Nanobody mutations against a DUF465 domain-containing protein

The target is a DUF465 domain-containing protein from a Gammaproteobacteria bacterium: MLEQTETEQQLERLRVEHRDLDEIVDILIKSGHQDEMRIQRLKKKKLRLRDQIARLESSQSLQADA

The starting nanobody, numbered sequentially along its chain: QVQLQESGGGLVEAGGSLRLSCLGSGLTIIIELMGWFRQAPGKEREFVASISWEGGRTNYADSVKGRFTISRDNAKNTVYLQMSSLKPEDTAVYYCAGLLMTDRVVWGQGTQVTVSS

Every structure here comes from a model, and every effect on binding is predicted from those modelled interfaces rather than measured.

Round 1. What happens on mutating arginine 104 to valine in the binder's CDR3? The reference, meaning the best design so far, is the starting nanobody, which has no reliable placement on the target. Prediction: expected binding is about the same. The variant cannot be placed either, so contacts offer no explanation, and Arg104 stays.

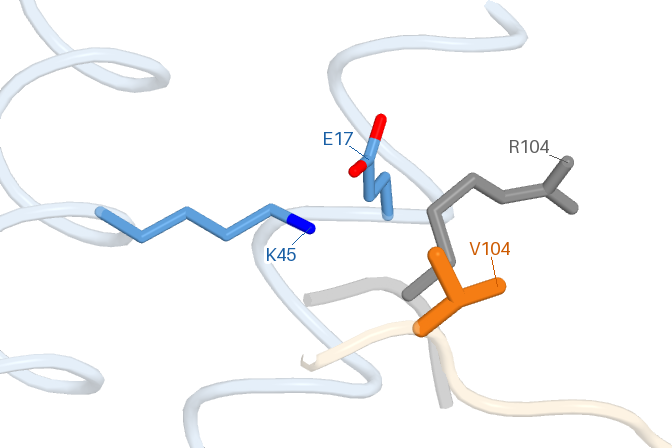
Arginine 104 to valine near target Glu17 and Lys45, with the old side chain gray, the new one orange and target residues blue. These views use one predicted model apiece and draw its polar contacts as dashes; some don't hold up in repeat predictions, and the text doesn't count them.

Round 2. How about leucine 99 to proline, also in CDR3, where no contacts can yet be assigned? Prediction: this variant is expected to be a weaker binder. Its position remains uncertain. Proline restricts the backbone and removes an amide hydrogen, which may not suit this part of the loop. Leu99 stays.

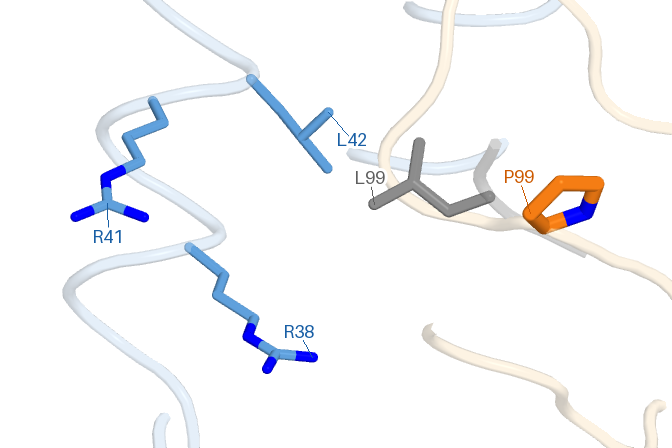
Leucine 99 to proline, with target Arg38, Arg41 and Leu42.

Round 3. What follows from valine 105 to alanine, at another CDR3 position with no known partners? Prediction: the nanobody is predicted to bind more tightly. It now adopts a well-defined pose, with Ala105 against Asp20 and Leu21 on a target helix. Valine's branched side chain may have hindered a close approach. This variant becomes the reference.

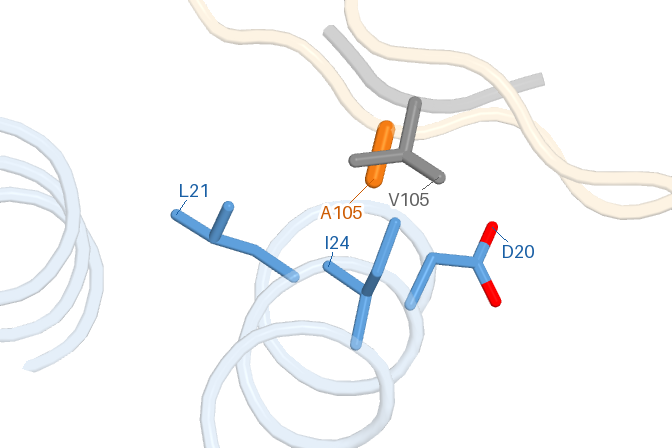
Valine 105 to alanine, with target Asp20, Leu21 and Ile24.

Round 4. What do serine 50 to tyrosine and asparagine 59 to tyrosine do together in CDR2? Ser50 has no consistent partner, and Asn59 just grazes His33 in a target loop. Prediction: the pair is expected to make a weaker binder. The defined pose is lost. The rings may crowd the target loop, though neither can be blamed separately, and both are dropped.

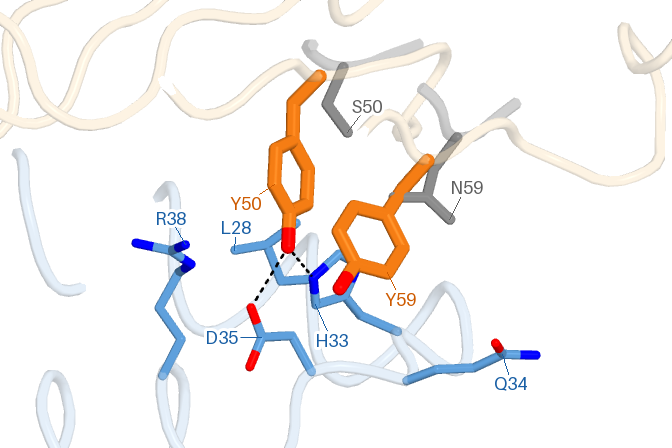
Serine 50 to tyrosine and asparagine 59 to tyrosine, with target Leu28, His33, Gln34, Asp35 and Arg38.

Round 5. What about leucine 99 to isoleucine with threonine 102 to glutamate, both in CDR3? Leu99 rests against target Ile24 and Leu42, while Thr102 makes a backbone hydrogen bond with target Lys45. Prediction: a stronger binder is expected. Both new residues keep those contacts. Elsewhere, binder Ala97 gains contact with target Ile24 as binder Phe37 loses it. Isoleucine may fit the hydrophobic patch better, and glutamate may suit the nearby positive charge, but this round cannot separate the effects. Both join the reference.

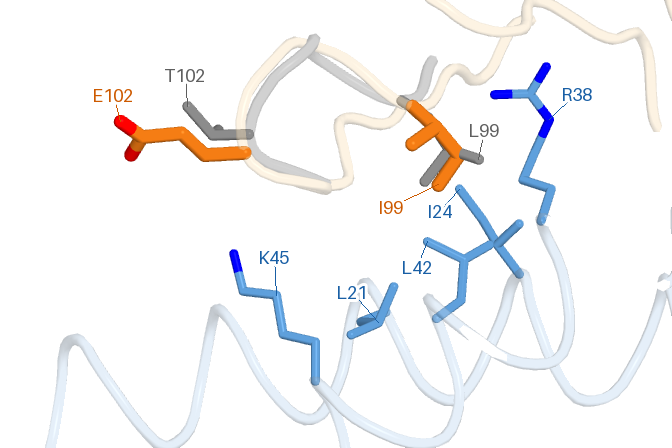
Leucine 99 to isoleucine and threonine 102 to glutamate, with target Leu21, Ile24, Arg38, Leu42 and Lys45.

Round 6. How does the design respond to glutamate 32 to tyrosine in CDR1? Glu32 forms salt bridges with target Arg38 and Arg41. Prediction: it is predicted to bind much more weakly. The model can no longer place the nanobody reliably. A bulky, neutral ring cannot form salt bridges, so the arginines probably lose an important partner. Glu32 is retained.

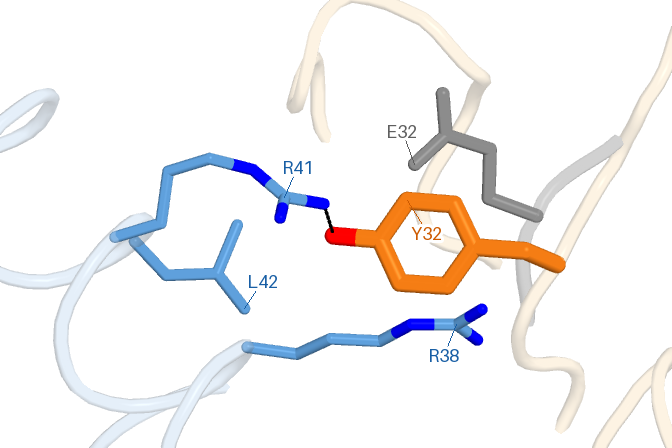
Glutamate 32 to tyrosine, with target Arg38, Arg41 and Leu42.

Round 7. And aspartate 103 to leucine in CDR3? Asp103 lies against target Arg41 and Leu42, forms a salt bridge with that arginine and has a backbone hydrogen bond with target Lys45. Prediction: expected binding is essentially unchanged. Leu103 gives up both polar interactions but touches all three residues. Its packing against leucine and the carbon stems of arginine and lysine may make up the loss. The reference keeps Asp103.

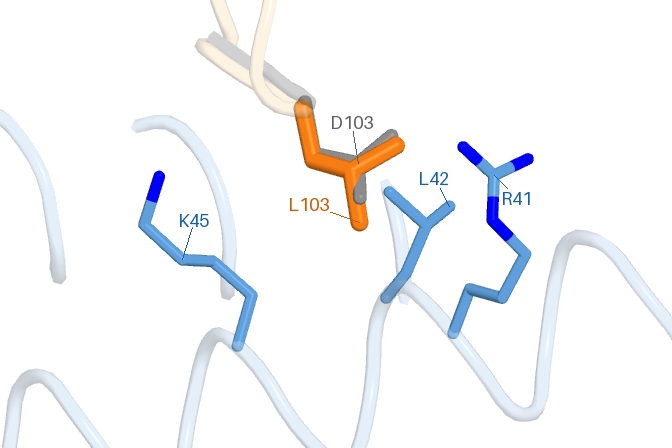
Aspartate 103 to leucine, with target Arg41, Leu42 and Lys45.

Round 8. What comes of asparagine 59 to histidine in CDR2? In the current reference, Asn59 sits against target His33. Prediction: the variant is predicted to bind about as tightly as before. His59 touches the same residue, suggesting that either polar side chain can serve here. Asn59 remains.

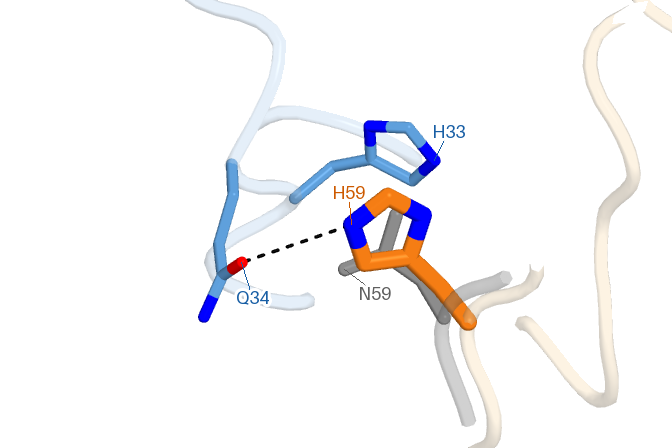
Asparagine 59 to histidine, with target His33 and Gln34.

Round 9. Where does aspartate 103 to threonine lead, given the aspartate's contacts with target Arg41, Leu42 and Lys45? Prediction: the design is predicted to bind more weakly. Thr103 touches all three, but the salt bridge and backbone hydrogen bond are gone. Threonine has less hydrophobic surface than leucine and probably cannot compensate as well. It is not kept.

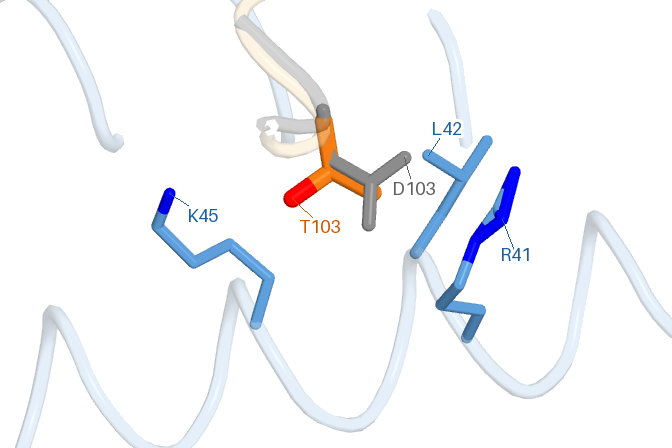
Aspartate 103 to threonine, with target Arg41, Leu42 and Lys45.

Round 10. What is the effect of alanine 97 to glutamate at the base of CDR3? The alanine's methyl group meets target Ile24. Prediction: a much weaker binder is expected. No dependable pose emerges. The larger, charged side chain would probably be pressed against a hydrophobic residue, with the like charge of target Asp20 nearby. Ala97 stays.

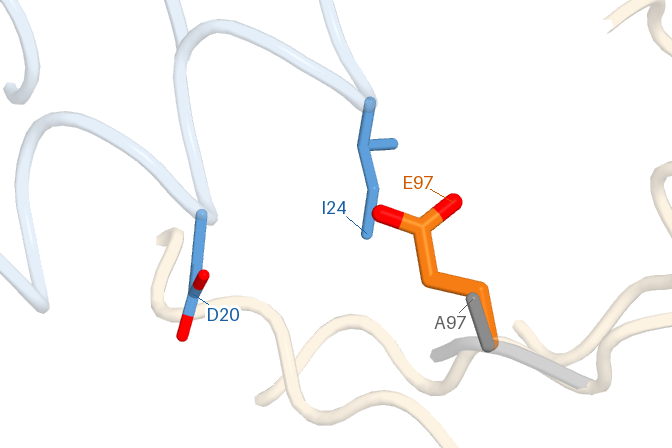
Alanine 97 to glutamate, with the variant laid onto the earlier design's pose beside target Asp20 and Ile24.

Round 11. How does alanine 105 to tyrosine fare, where the binder meets target Asp20 and Leu21? Prediction: this nanobody is predicted to bind far more weakly. Its placement becomes uncertain. Together with the valine result, this suggests limited room beside the helix, too little for an aromatic ring. The reference is unchanged.

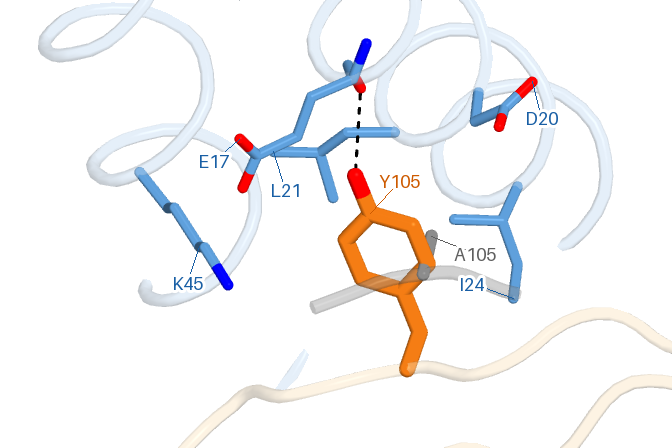
Alanine 105 to tyrosine, with target Glu17, Asp20, Leu21, Ile24 and Lys45.

Round 12. What happens with leucine 33 to valine in CDR1? Binder Leu33 leans on target Arg38. Prediction: the variant is expected to be a far weaker binder. Val33 touches target His33 instead. Binder Ser50 loses a hydrogen bond to that histidine, and binder Ala97 leaves target Ile24. The shorter side chain may fail to support the arginine, letting the whole pose shift. Leu33 is retained.

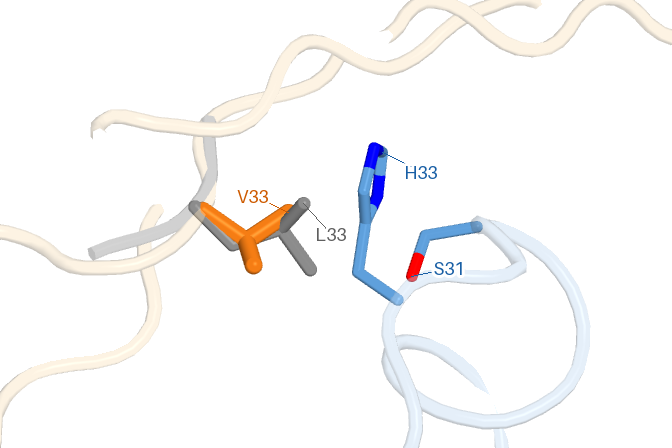
Leucine 33 to valine, with the old binder laid onto the new pose beside target Ser31 and His33.

Round 13. What about tryptophan 53 to valine in CDR2 with aspartate 103 to asparagine in CDR3? Trp53 has no lasting target contact, while Asp103 makes its salt bridge with target Arg41 and also engages target Leu42 and Lys45. Prediction: together they are expected to give a weaker binder. Val53 finds no steady partner either. Asn103 touches Leu42 and Lys45 but loses Arg41 and the backbone hydrogen bond, and binder Ala97 loses target Ile24. The missing charge is a plausible cause, though an indirect effect of Val53 cannot be excluded. Neither is kept.

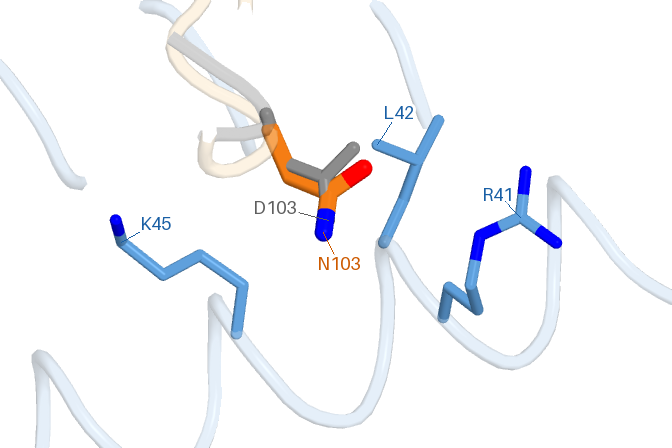
Aspartate 103 to asparagine, with target Arg41, Leu42 and Lys45.

Round 14. How do asparagine 59 to serine and isoleucine 99 to methionine work in combination? Asn59 touches target His33, and Ile99 sits against target Ile24 and Leu42. Prediction: the double mutant is predicted to bind much more weakly. It has no settled pose. Serine may be too short for the histidine, or flexible methionine may fit the hydrophobic patch poorly. Their shares cannot be separated, and both are dropped.

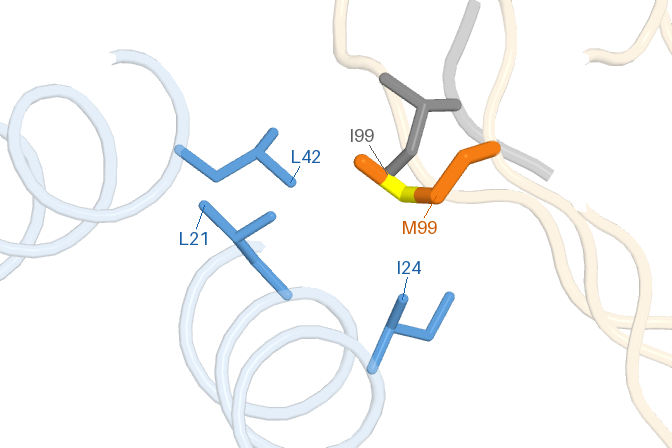
Isoleucine 99 to methionine, with target Leu21, Ile24 and Leu42.

Round 15. What does isoleucine 99 to tyrosine do on its own, at the contact with target Ile24 and Leu42? Prediction: the result is expected to be a much weaker binder. The nanobody again cannot be positioned with confidence. A broad ring with a polar tip probably fits badly between these aliphatic side chains. Ile99 stays.

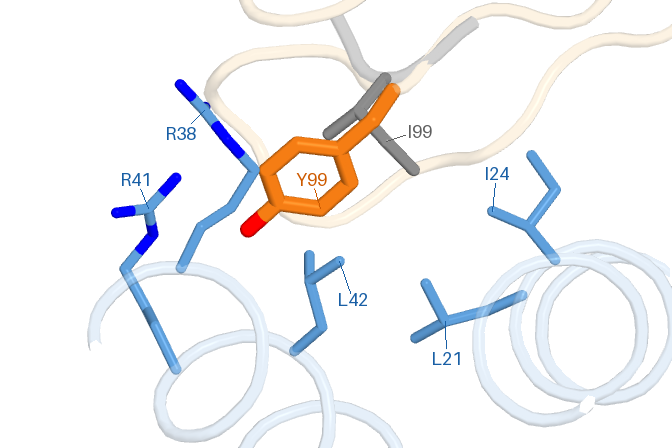
Isoleucine 99 to tyrosine, with the variant laid onto the earlier design's pose beside target Leu21, Ile24, Arg38, Arg41 and Leu42.

Round 16. What follows from alanine 105 to proline, next to target Asp20 and Leu21? Prediction: the design is predicted to bind more tightly. Pro105 keeps these contacts and also reaches target Glu17. Its ring folds back onto the backbone, so it may add surface without projecting as valine or tyrosine would, and it may also steady CDR3. Pro105 enters the reference.

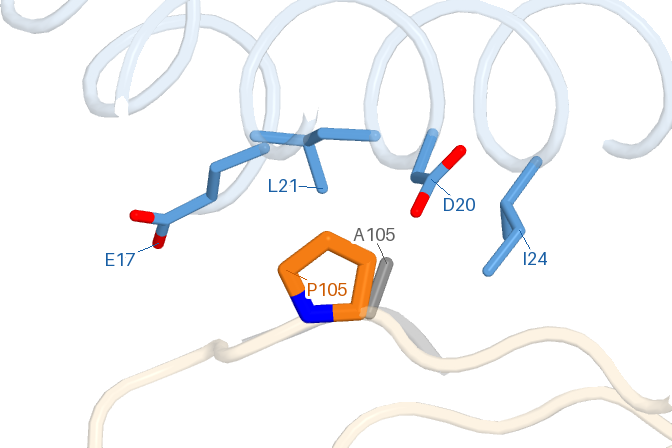
Alanine 105 to proline, with target Glu17, Asp20, Leu21 and Ile24.

Round 17. And glutamate 32 to aspartate in CDR1? In the present reference, Glu32 forms a salt bridge only with target Arg38. Prediction: this variant is expected to be a stronger binder. Asp32 pairs with both Arg38 and Arg41, although binder Phe47 loses its contact with target His33 and binder Ser50 its hydrogen bond to it. The shorter acid probably holds its charge in a better position between the arginines. Asp32 is carried forward.

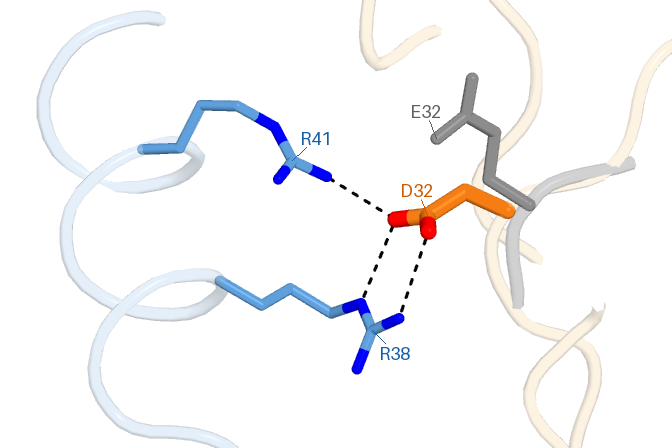
Glutamate 32 to aspartate, with target Arg38 and Arg41.

Round 18. What is the effect of asparagine 59 to glutamine with isoleucine 99 to tryptophan? Asn59 now hydrogen bonds to the backbone of target His33, and Ile99 still meets target Ile24 and Leu42. Prediction: the combination is predicted to bind far more weakly. No reliable pose is found. Tryptophan may be too bulky, as tyrosine seemed to be, but the longer glutamine could also disturb the hydrogen bond. Neither is adopted.

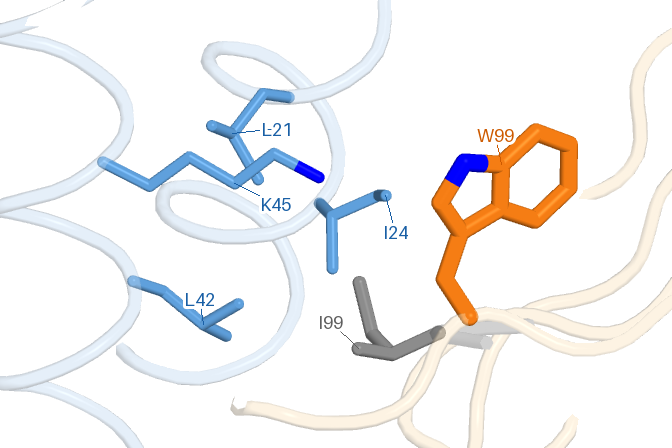
Isoleucine 99 to tryptophan, with target Leu21, Ile24, Leu42 and Lys45.

Round 19. What happens with isoleucine 99 to leucine, restoring the starting residue beside target Ile24 and Leu42? Prediction: a far weaker binder is expected. Leu99 touches the same residues, but binder Phe37 loses its packing against target Leu28, as does binder Asp103 against target Lys45. The two side chains are isomers, so the position of the branch probably affects how the surrounding interface seats. This single mutation supports a role for isoleucine in round 5, though in a later background. Ile99 stays.

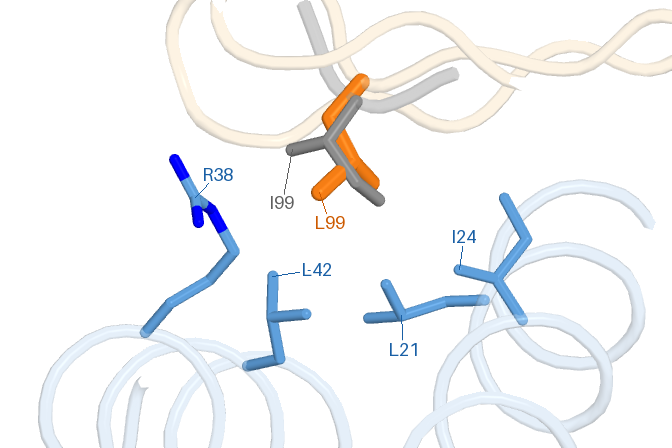
Isoleucine 99 to leucine, with target Leu21, Ile24, Arg38 and Leu42.

The best design overall is the one from round 17, which is predicted to bind far more tightly than the start and has a confidently modelled interface. It carries glutamate 32 to aspartate, leucine 99 to isoleucine, threonine 102 to glutamate and valine 105 to proline.

Its sequence is: QVQLQESGGGLVEAGGSLRLSCLGSGLTIIIDLMGWFRQAPGKEREFVASISWEGGRTNYADSVKGRFTISRDNAKNTVYLQMSSLKPEDTAVYYCAGILMEDRPVWGQGTQVTVSS

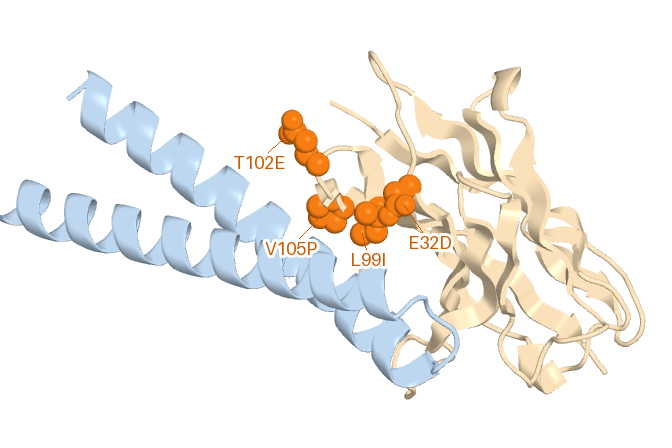
The whole final complex, with the target pale blue, the binder pale orange and side chains that differ from the start shown as orange spheres.

What does this target want from a binder? At its hydrophobic patch, the predictions favor a close aliphatic fit, with binder Ile99 against target Ile24 and Leu42 and the small Ala97 beside that isoleucine. At binder position 105 they favor a compact residue, proline ahead of alanine, against target Glu17, Asp20 and Leu21.

At the target's basic stretch, they favor an acid at binder position 32, preferably aspartate, to pair with Arg38 and Arg41, with binder Leu33 resting against Arg38. Binder position 103 does about equally well with aspartate's charge or leucine's packing. Binder Glu102 makes a backbone hydrogen bond with target Lys45, but the value of its side chain is never isolated. Beside target His33, binder position 59 accepts asparagine or histidine.

The framework also contributes in the model, though it is never mutated. Binder Phe37, Arg45, Phe47 and Trp107 cover the target from Asp20 to Gln34, and binder Glu44 forms a salt bridge with target Lys30.

The predictions argue against tyrosine at binder positions 32, 99 and 105, glutamate at 97 and threonine at 103. They also disfavor two seemingly mild substitutions, valine at 33 and leucine at 99, which suggests that side-chain shape matters here as well as hydrophobicity.